# Mutations in a minibinder against 5-carboxymethyl-2-hydroxymuconate isomerase

The target is a 5-carboxymethyl-2-hydroxymuconate isomerase from Paracoccaceae, possibly a single domain of it, and the binder has 83 residues.

Target: MPHIVLEHGGLDQPLHPLMQALAEAVAAHPAVPRDAVKVRAHRVDYLLLSGEPSFAHVTLRLMDTRGADQHSELADAVMEVLRRDLPETCALCVETVAIPKASFRKR

Starting binder: GDEDEDFDEDIIDFLDRLERAGGNYGGNYRYYIRKLYAMYRYLEENPNSYPYASPESRRRILARIRRLIRRVERAERRDRRRR

Predicted complex (target, then binder):
């Protein structure tokens, strides 16, 4: 399953609803089985922004067996959730990272 | 560990898991049928979304999905008859 890493700062809202919405949006993709989409959030306390009061940056970590179209489609789905659920003044970024499946280990 | 595919499962991993299940879908027949149809349509409409070793490999993956749909449908019918 994809891993969603949310880095954020300057937000006043509880983040568990956002984290749930992110997981659901990724799990809804036809190439993603629904279970076990992982999300974690990291608050950043030291920020230098270009005037924005807050930011959210999602890194979507995907196994390298997924093609470029899936990267784009999943990034779009994530950006839609961020745009919908965060203030218009929040600086938003989404990026994807390919993880080598052959060396990945979990328990 | 190596058999736990719920983490980082793509379409191929999902098909492998359903083939290994041997008809035991935990009663989730409609969910799996809908997911398999969605995956089939996605791959059919997006031929570059998954790297394939060959056009033959793509045909085989689509055929696997069709076979699995039929297997899950048959399992659902068997369960209804047992009631």
């Amino acid at each position: 399953m994809p891993h969603i890493v949310l880095e954020h700062g300057g937000l006043d809202q509880p983040l568990h609803p956002l984290m749930q919405a992110l997981a659901e949006a990724v799990a809804a993709h036809p190439a993603v089985p629904r279970d076990a989409v992982k999300v974690r959030a990291h608050r950043v306390d030291y920020l230098l922004l270009s005037g924005e009061p807050s930011f959210a940056h999602v890194t979507l970590r995907l196994m390298d067996t997924r093609g470029a179209d899936q990267h784009s489609e999943l990034a779009d789905a994530v950006m839609e959730v961020l745009r919908r659920d965060l203030p218009e003044t929040c600086a938003l970024c989404v990026e994807t990272v390919a993880i080598p499946k052959a060396s990945f280990r979990k328990r | 560990g190596d058999e736990d595919e719920d983490f980082d499962e793509d379409i191929i991993d999902f098909l492998d898991r359903l083939e290994r299940a041997g008809g035991n879908y935990g009663g989730n027949y409609r969910y799996y049928i809908r997911k398999l149809y969605a995956m089939y349509r996605y791959l059919e409409e997006n031929p570059n979304s998954y790297p394939y070793a060959s056009p033959e490999s793509r045909r085989r993956i689509l055929a696997r999905i069709r076979r699995l749909i039929r297997r899950v449908e048959r399992a659902e019918r068997r369960d209804r008859r047992r009631r």

The site spans target residues A27–A36 and M63–E73, along with M1 and the region around K101–K106. Nothing here was measured: all structures and outcomes come from structure prediction.

## The loops flanking the binder's central helices

Round 1 tests D8→Y, which is computed to be unfavorable. Binder D8, in the loop before helix 2, hydrogen-bonds to the backbone of target M1 and rests against M1 and M63. With tyrosine, the binder cannot be placed reliably, perhaps because this spot needs a short, polar side chain.

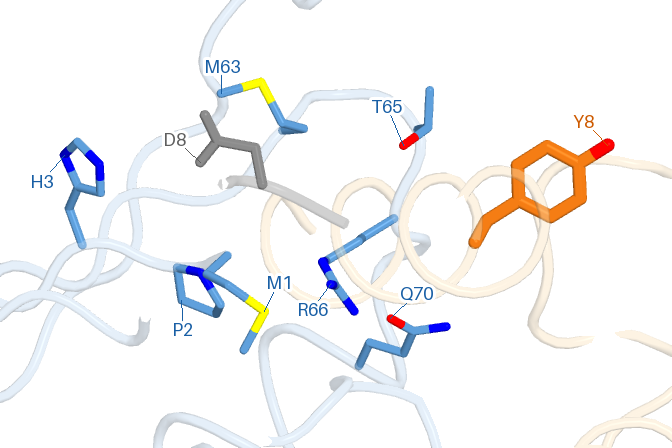
D8→Y laid onto the earlier pose near target M1, M63 and T65, with the old side chain gray, the new one orange and target residues blue. Here and below, any dashes link polar atoms that lie close in one sampled model; only those that persist from model to model count as bonds in the text.

Round 2 tries D8→I, and the calculation disfavors it. The binding position is again uncertain. Isoleucine is smaller than tyrosine, so the shared loss of the carboxylate is a likelier cause than bulk alone.

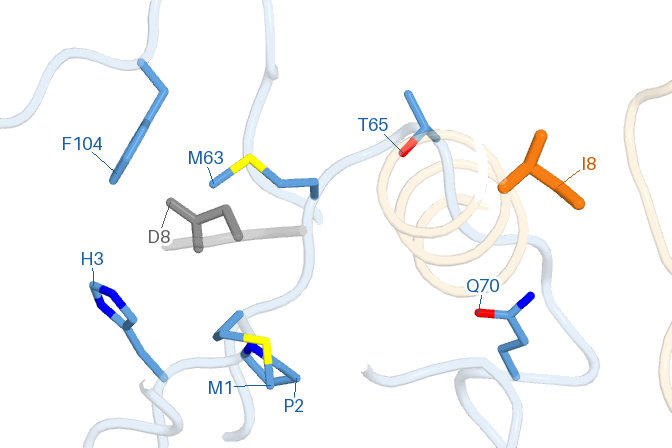
D8→I laid onto the earlier pose near target M1, M63 and T65.

Round 3 makes N48→I, and the predicted effect is strongly positive. In the binder loop after helix 3, asparagine only grazes target D69, and isoleucine only grazes G67 and D69, which does not explain the gain. The whole binder shifts, however. Its F7 backbone gains a hydrogen bond to target K101, and its D10 packs against M1 and bonds to that residue's backbone. Binder F7 leaves target K106, D8 stops packing against M1, and E9 loses its backbone bond to R66. This design becomes the running best.

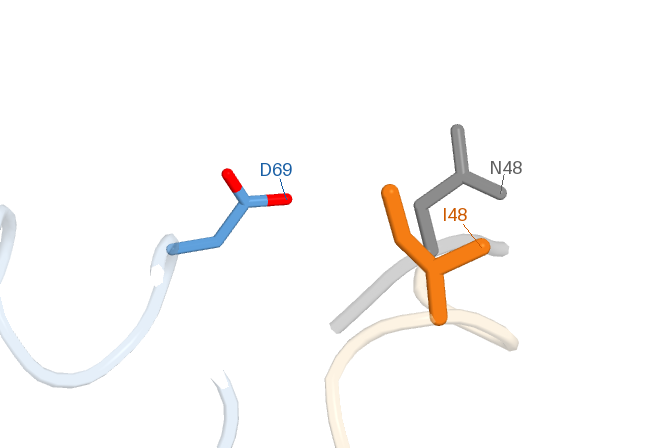
N48→I beside target D69.

## Helices 2 and 3

Round 4 combines D8→I, D10→F and Y42→N, a set computed to be strongly unfavorable. In the running best, binder D8 and D10 both form salt bridges with target R66. Binder Y42, on helix 3, lies across target H29, P30, A31, Q70 and E73 and hydrogen-bonds to E73. The variant has no dependable placement. Losing either the acids or the ring could be responsible.

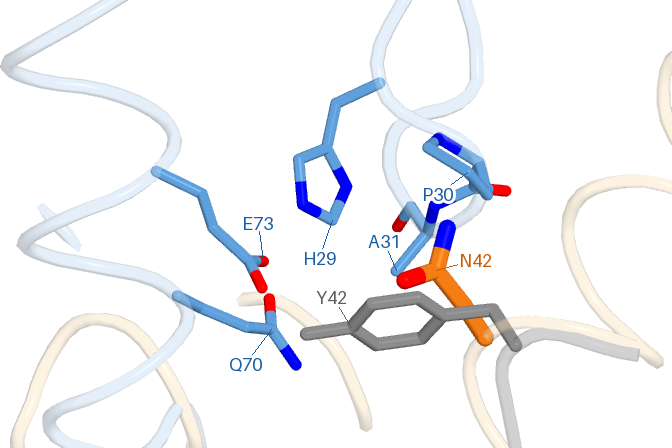
Y42→N laid onto the earlier pose near target H29, P30, A31, Q70 and E73.

Round 5 brings R17→Y, M39→I and Y42→Q, with a strongly negative predicted effect. Binder R17 makes only glancing contact with target D35, while M39 packs against P33. The prediction finds no convincing complex. Glutamine can hydrogen-bond but lacks tyrosine's flat face, a plausible cost that cannot be separated from the other mutations.

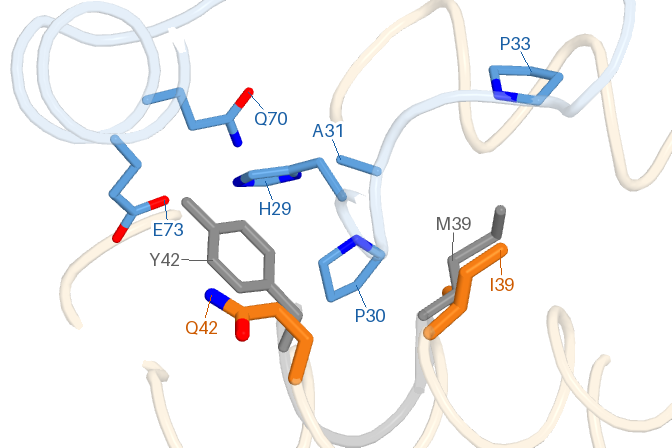
Y42→Q and M39→I with target H29, P30, A31, P33, Q70 and E73.

In round 6, Y31→F, Y42→W and S49→A are together heavily disfavored by the calculation, and the placement is uncertain. Binder Y31 lies against target R34 and bonds to its backbone, which phenylalanine has no hydroxyl to do. Tryptophan keeps a ring at binder position 42 but changes its size and hydrogen-bonding geometry. Alanine alters a loop residue whose backbone bonds to target G67 and Q70. Any of these could contribute.

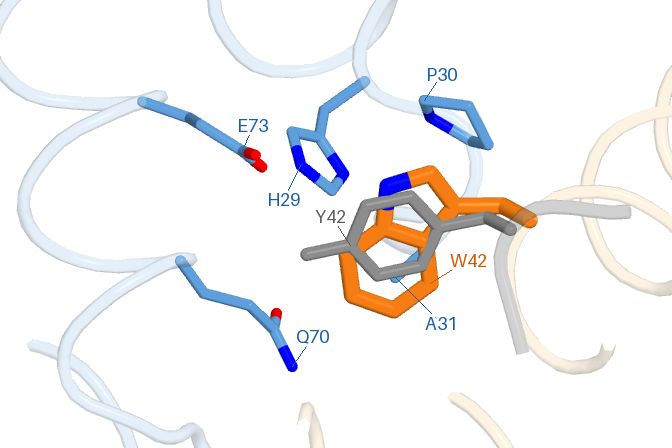
Y42→W with target H29, P30, A31, Q70 and E73.

## The loop facing target D64–Q70

Round 7 tests Y52→F, which is computed to be about neutral, so the tyrosine stays. Binder Y52 brushes target D64 and T65, and phenylalanine brushes only D64. The hydroxyl appears to add little at this edge.

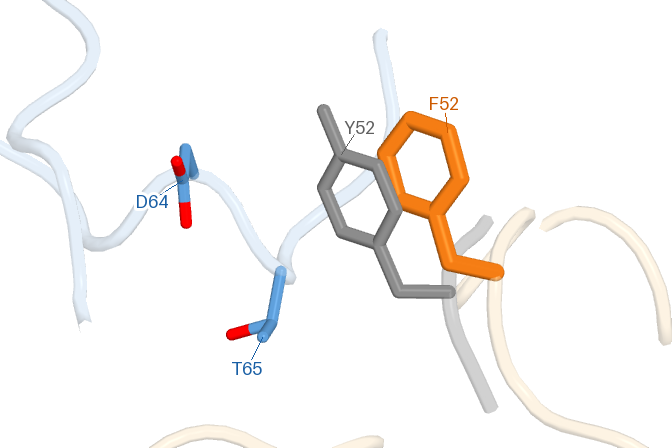
Y52→F beside target D64 and T65.

For Y50→V in round 8, the calculation shows essentially no change, and the running best stands. Binder Y50 packs against target T65 and Q70, which the shorter valine scarcely reaches. That packing seems dispensable in this design.

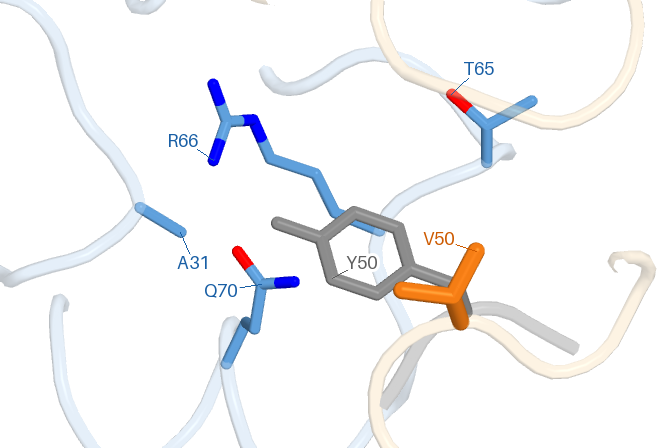
Y50→V with target A31, T65, R66 and Q70.

Round 9 introduces S49→L, and the predicted effect is strongly negative. The backbone of binder S49 hydrogen-bonds to target Q70 and to the backbone of G67. Leucine packs against D69 instead, and the neighboring binder P51 loses its contact with G67. A side chain can thus disturb bonds made by the backbone, probably because serine suits a close-fitting loop shape that leucine does not.

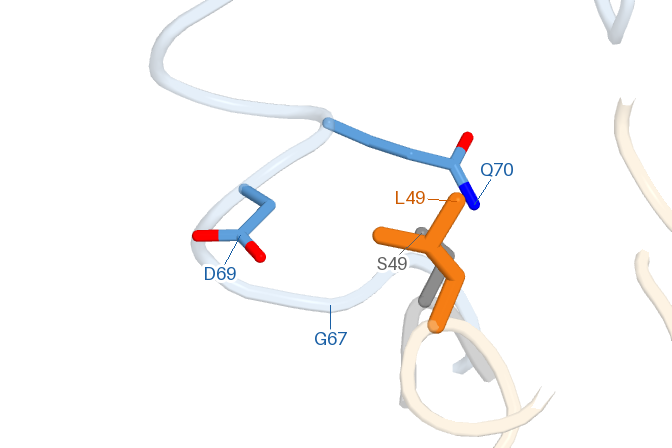
S49→L with target G67, D69 and Q70.

Round 10, P51→K, is computed to be highly unfavorable. Binder P51 sits against target G67, whose lack of a side chain allows a close approach. With lysine, no reliable complex emerges. Proline's rigid ring may hold the loop in shape as well as supply the contact.

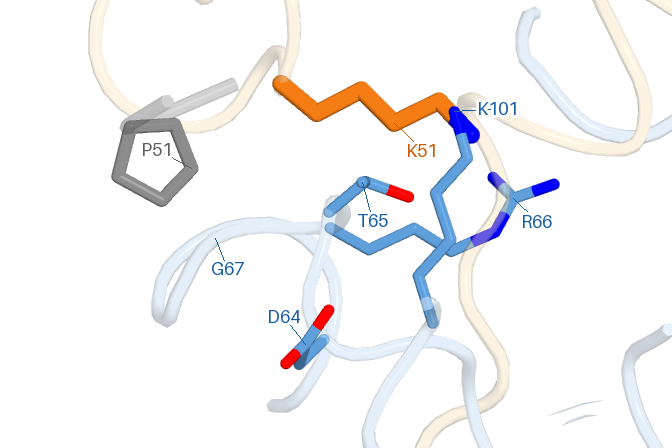
P51→K laid onto the earlier pose near target D64–G67 and K101.

## Around target A31–R34 and K101

Round 11 makes I11→N, which the calculation disfavors. Binder I11, on helix 2, packs against target A31, whereas asparagine hydrogen-bonds to the A31 backbone. The new bond apparently does not repay the lost nonpolar contact and the cost of drawing an amide out of water.

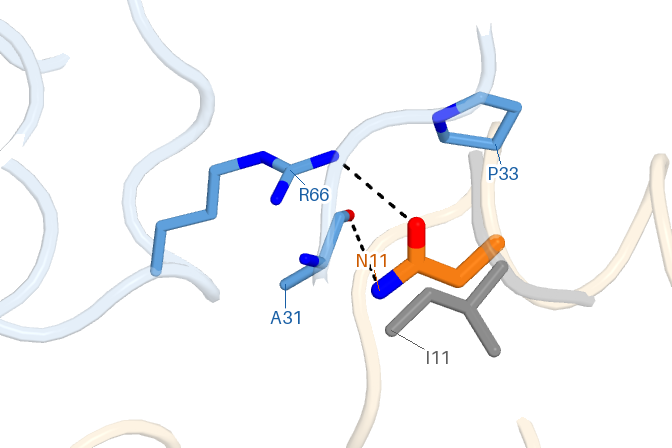
I11→N with target A31, P33 and R66.

Round 12 tests M39→L, and the predicted effect is positive. On binder helix 3, methionine packs against target P33, while leucine packs against A31. Leucine is similarly hydrophobic but less flexible, and may fit this nonpolar patch better. L39 joins I48 in the running best.

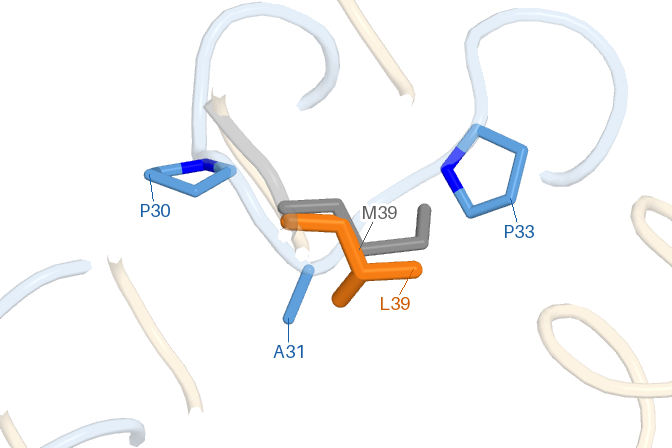
M39→L with target P30, A31 and P33.

In round 13, the combination of F7→L, I11→V and N28→E is computed to be unfavorable. Binder position 7 loses its backbone hydrogen bond to target K101, and leucine only skims T65 and K101. Valine gives up firm packing on target A31, while glutamate turns a faint contact with R34 into a salt bridge.

Nearby contacts also rearrange. Binder D8 leaves target M63 and trades its backbone bond to T65 for a side-chain one, and E9 leaves K106. Binder D10 gains packing on P33 and a salt bridge with R66. The added charge pairs evidently do not offset the losses.

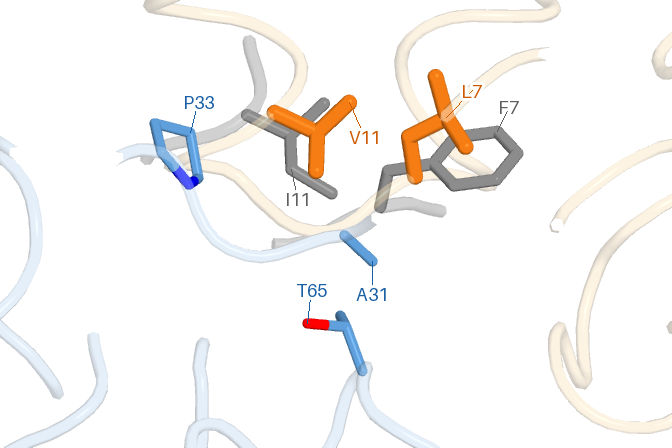
I11→V and F7→L with target A31, P33 and T65.

Round 14 tries N28→L, with a negative predicted effect. Binder N28, in the loop before helix 3, has only marginal contact with target R34, and leucine has no persistent contact. So small a difference hardly explains the result, though asparagine may suit the turn better.

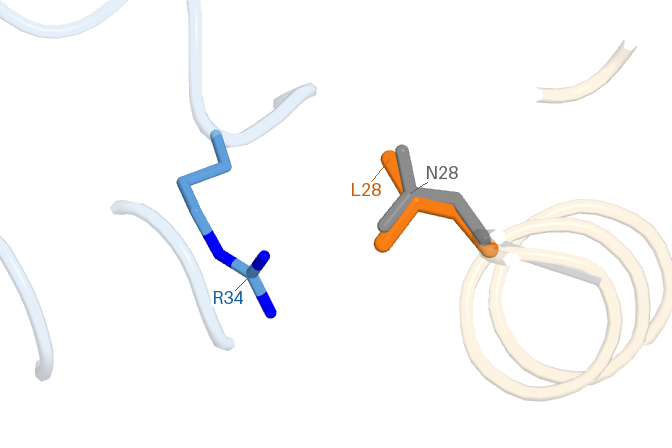
N28→L beside target R34.

Round 15 isolates F7→L, and it is disfavored by the calculation. The backbone bond to target K101 disappears, and binder D8, E9 and D10 rearrange just as in round 13. This mutation is therefore sufficient for that rearrangement, suggesting that the phenylalanine ring helps position the loop.

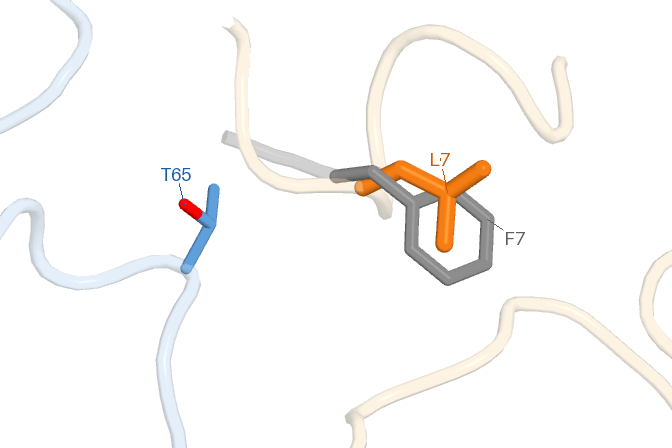
F7→L beside target T65.

## Helix 3 and the segments on either side

Round 16 combines K35→Y, Y42→N and P51→Y, and the predicted effect is negative. In the running best, binder K35 hydrogen-bonds to the backbone of target A27, H29 and V32, as suits an amine facing carbonyl oxygens. The variant replaces this lysine, along with the ring facing target P30 and E73 and the proline against G67, and it docks differently. Binder Y35 now meets target Q13, P14 and P17, N42 bonds to H16 and Q20, and Y51 packs against H16. The original site seems to depend on at least one of the replaced residues.

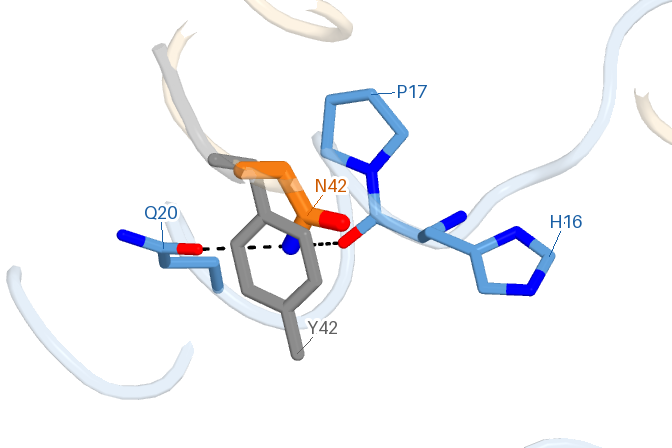
Y42→N near target H16, P17 and Q20, with the old binder laid onto the new pose.

Round 17 makes G1→S, E9→N and Y50→F, which together are computed to be favorable. Binder position 1 has no lasting target contact before or after. Binder E9 rests against target K106, whereas N9 packs against M63 and hydrogen-bonds to K101. F50 keeps the tyrosine's packing on target T65, R66 and Q70 and adds A31. Elsewhere, binder I11 gains contact with P33, D10 stops packing against M1, and D13 loses a salt bridge with K106. The new bond and the wider nonpolar contact are both plausible contributors, but neither is tested alone. All three mutations are kept.

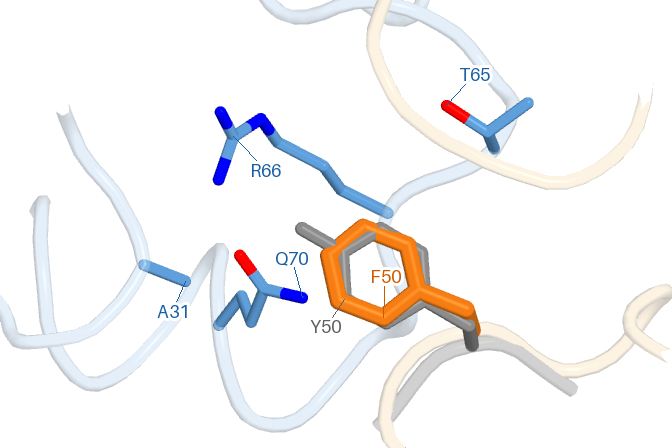
Y50→F with target A31, T65, R66 and Q70.

## The complex as a whole

The best design overall carries G1→S, E9→N, M39→L, N48→I and Y50→F. It is strongly favored over the start by the calculation, and its interface is predicted with confidence.

Final binder: SDEDEDFDNDIIDFLDRLERAGGNYGGNYRYYIRKLYALYRYLEENPISFPYASPESRRRILARIRRLIRRVERAERRDRRRR

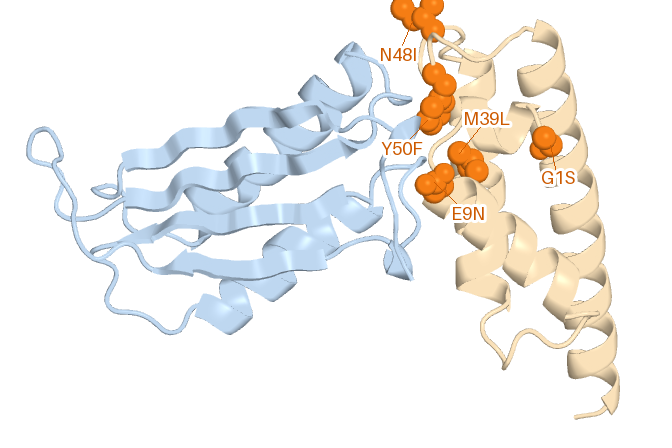
The final complex, with the target pale blue, the binder pale orange and side chains that differ from the start as orange spheres.

Against target P30, A31 and P33, the predictions favor nonpolar side chains, notably binder I11 and L39, with F14 and A38 alongside. Binder Y31, K35 and Y42 add hydrogen bonds to the target's A27–R34 backbone and to E73. Every variant replacing Y42 is disfavored, although each also carries other mutations.

Along target G67–Q70, the predictions favor a small serine at binder position 49, proline at 51 and isoleucine over asparagine at 48, while positions 50 and 52 are more tolerant. Near target M1, R66, K101 and K106, the favored design has an aromatic F7 followed by short, polar D8, N9 and D10.

The calculation argues against hydrophobic replacements for binder D8 or N28, leucine at 7, a polar residue at 11, bulk at 49 and lysine in place of P51.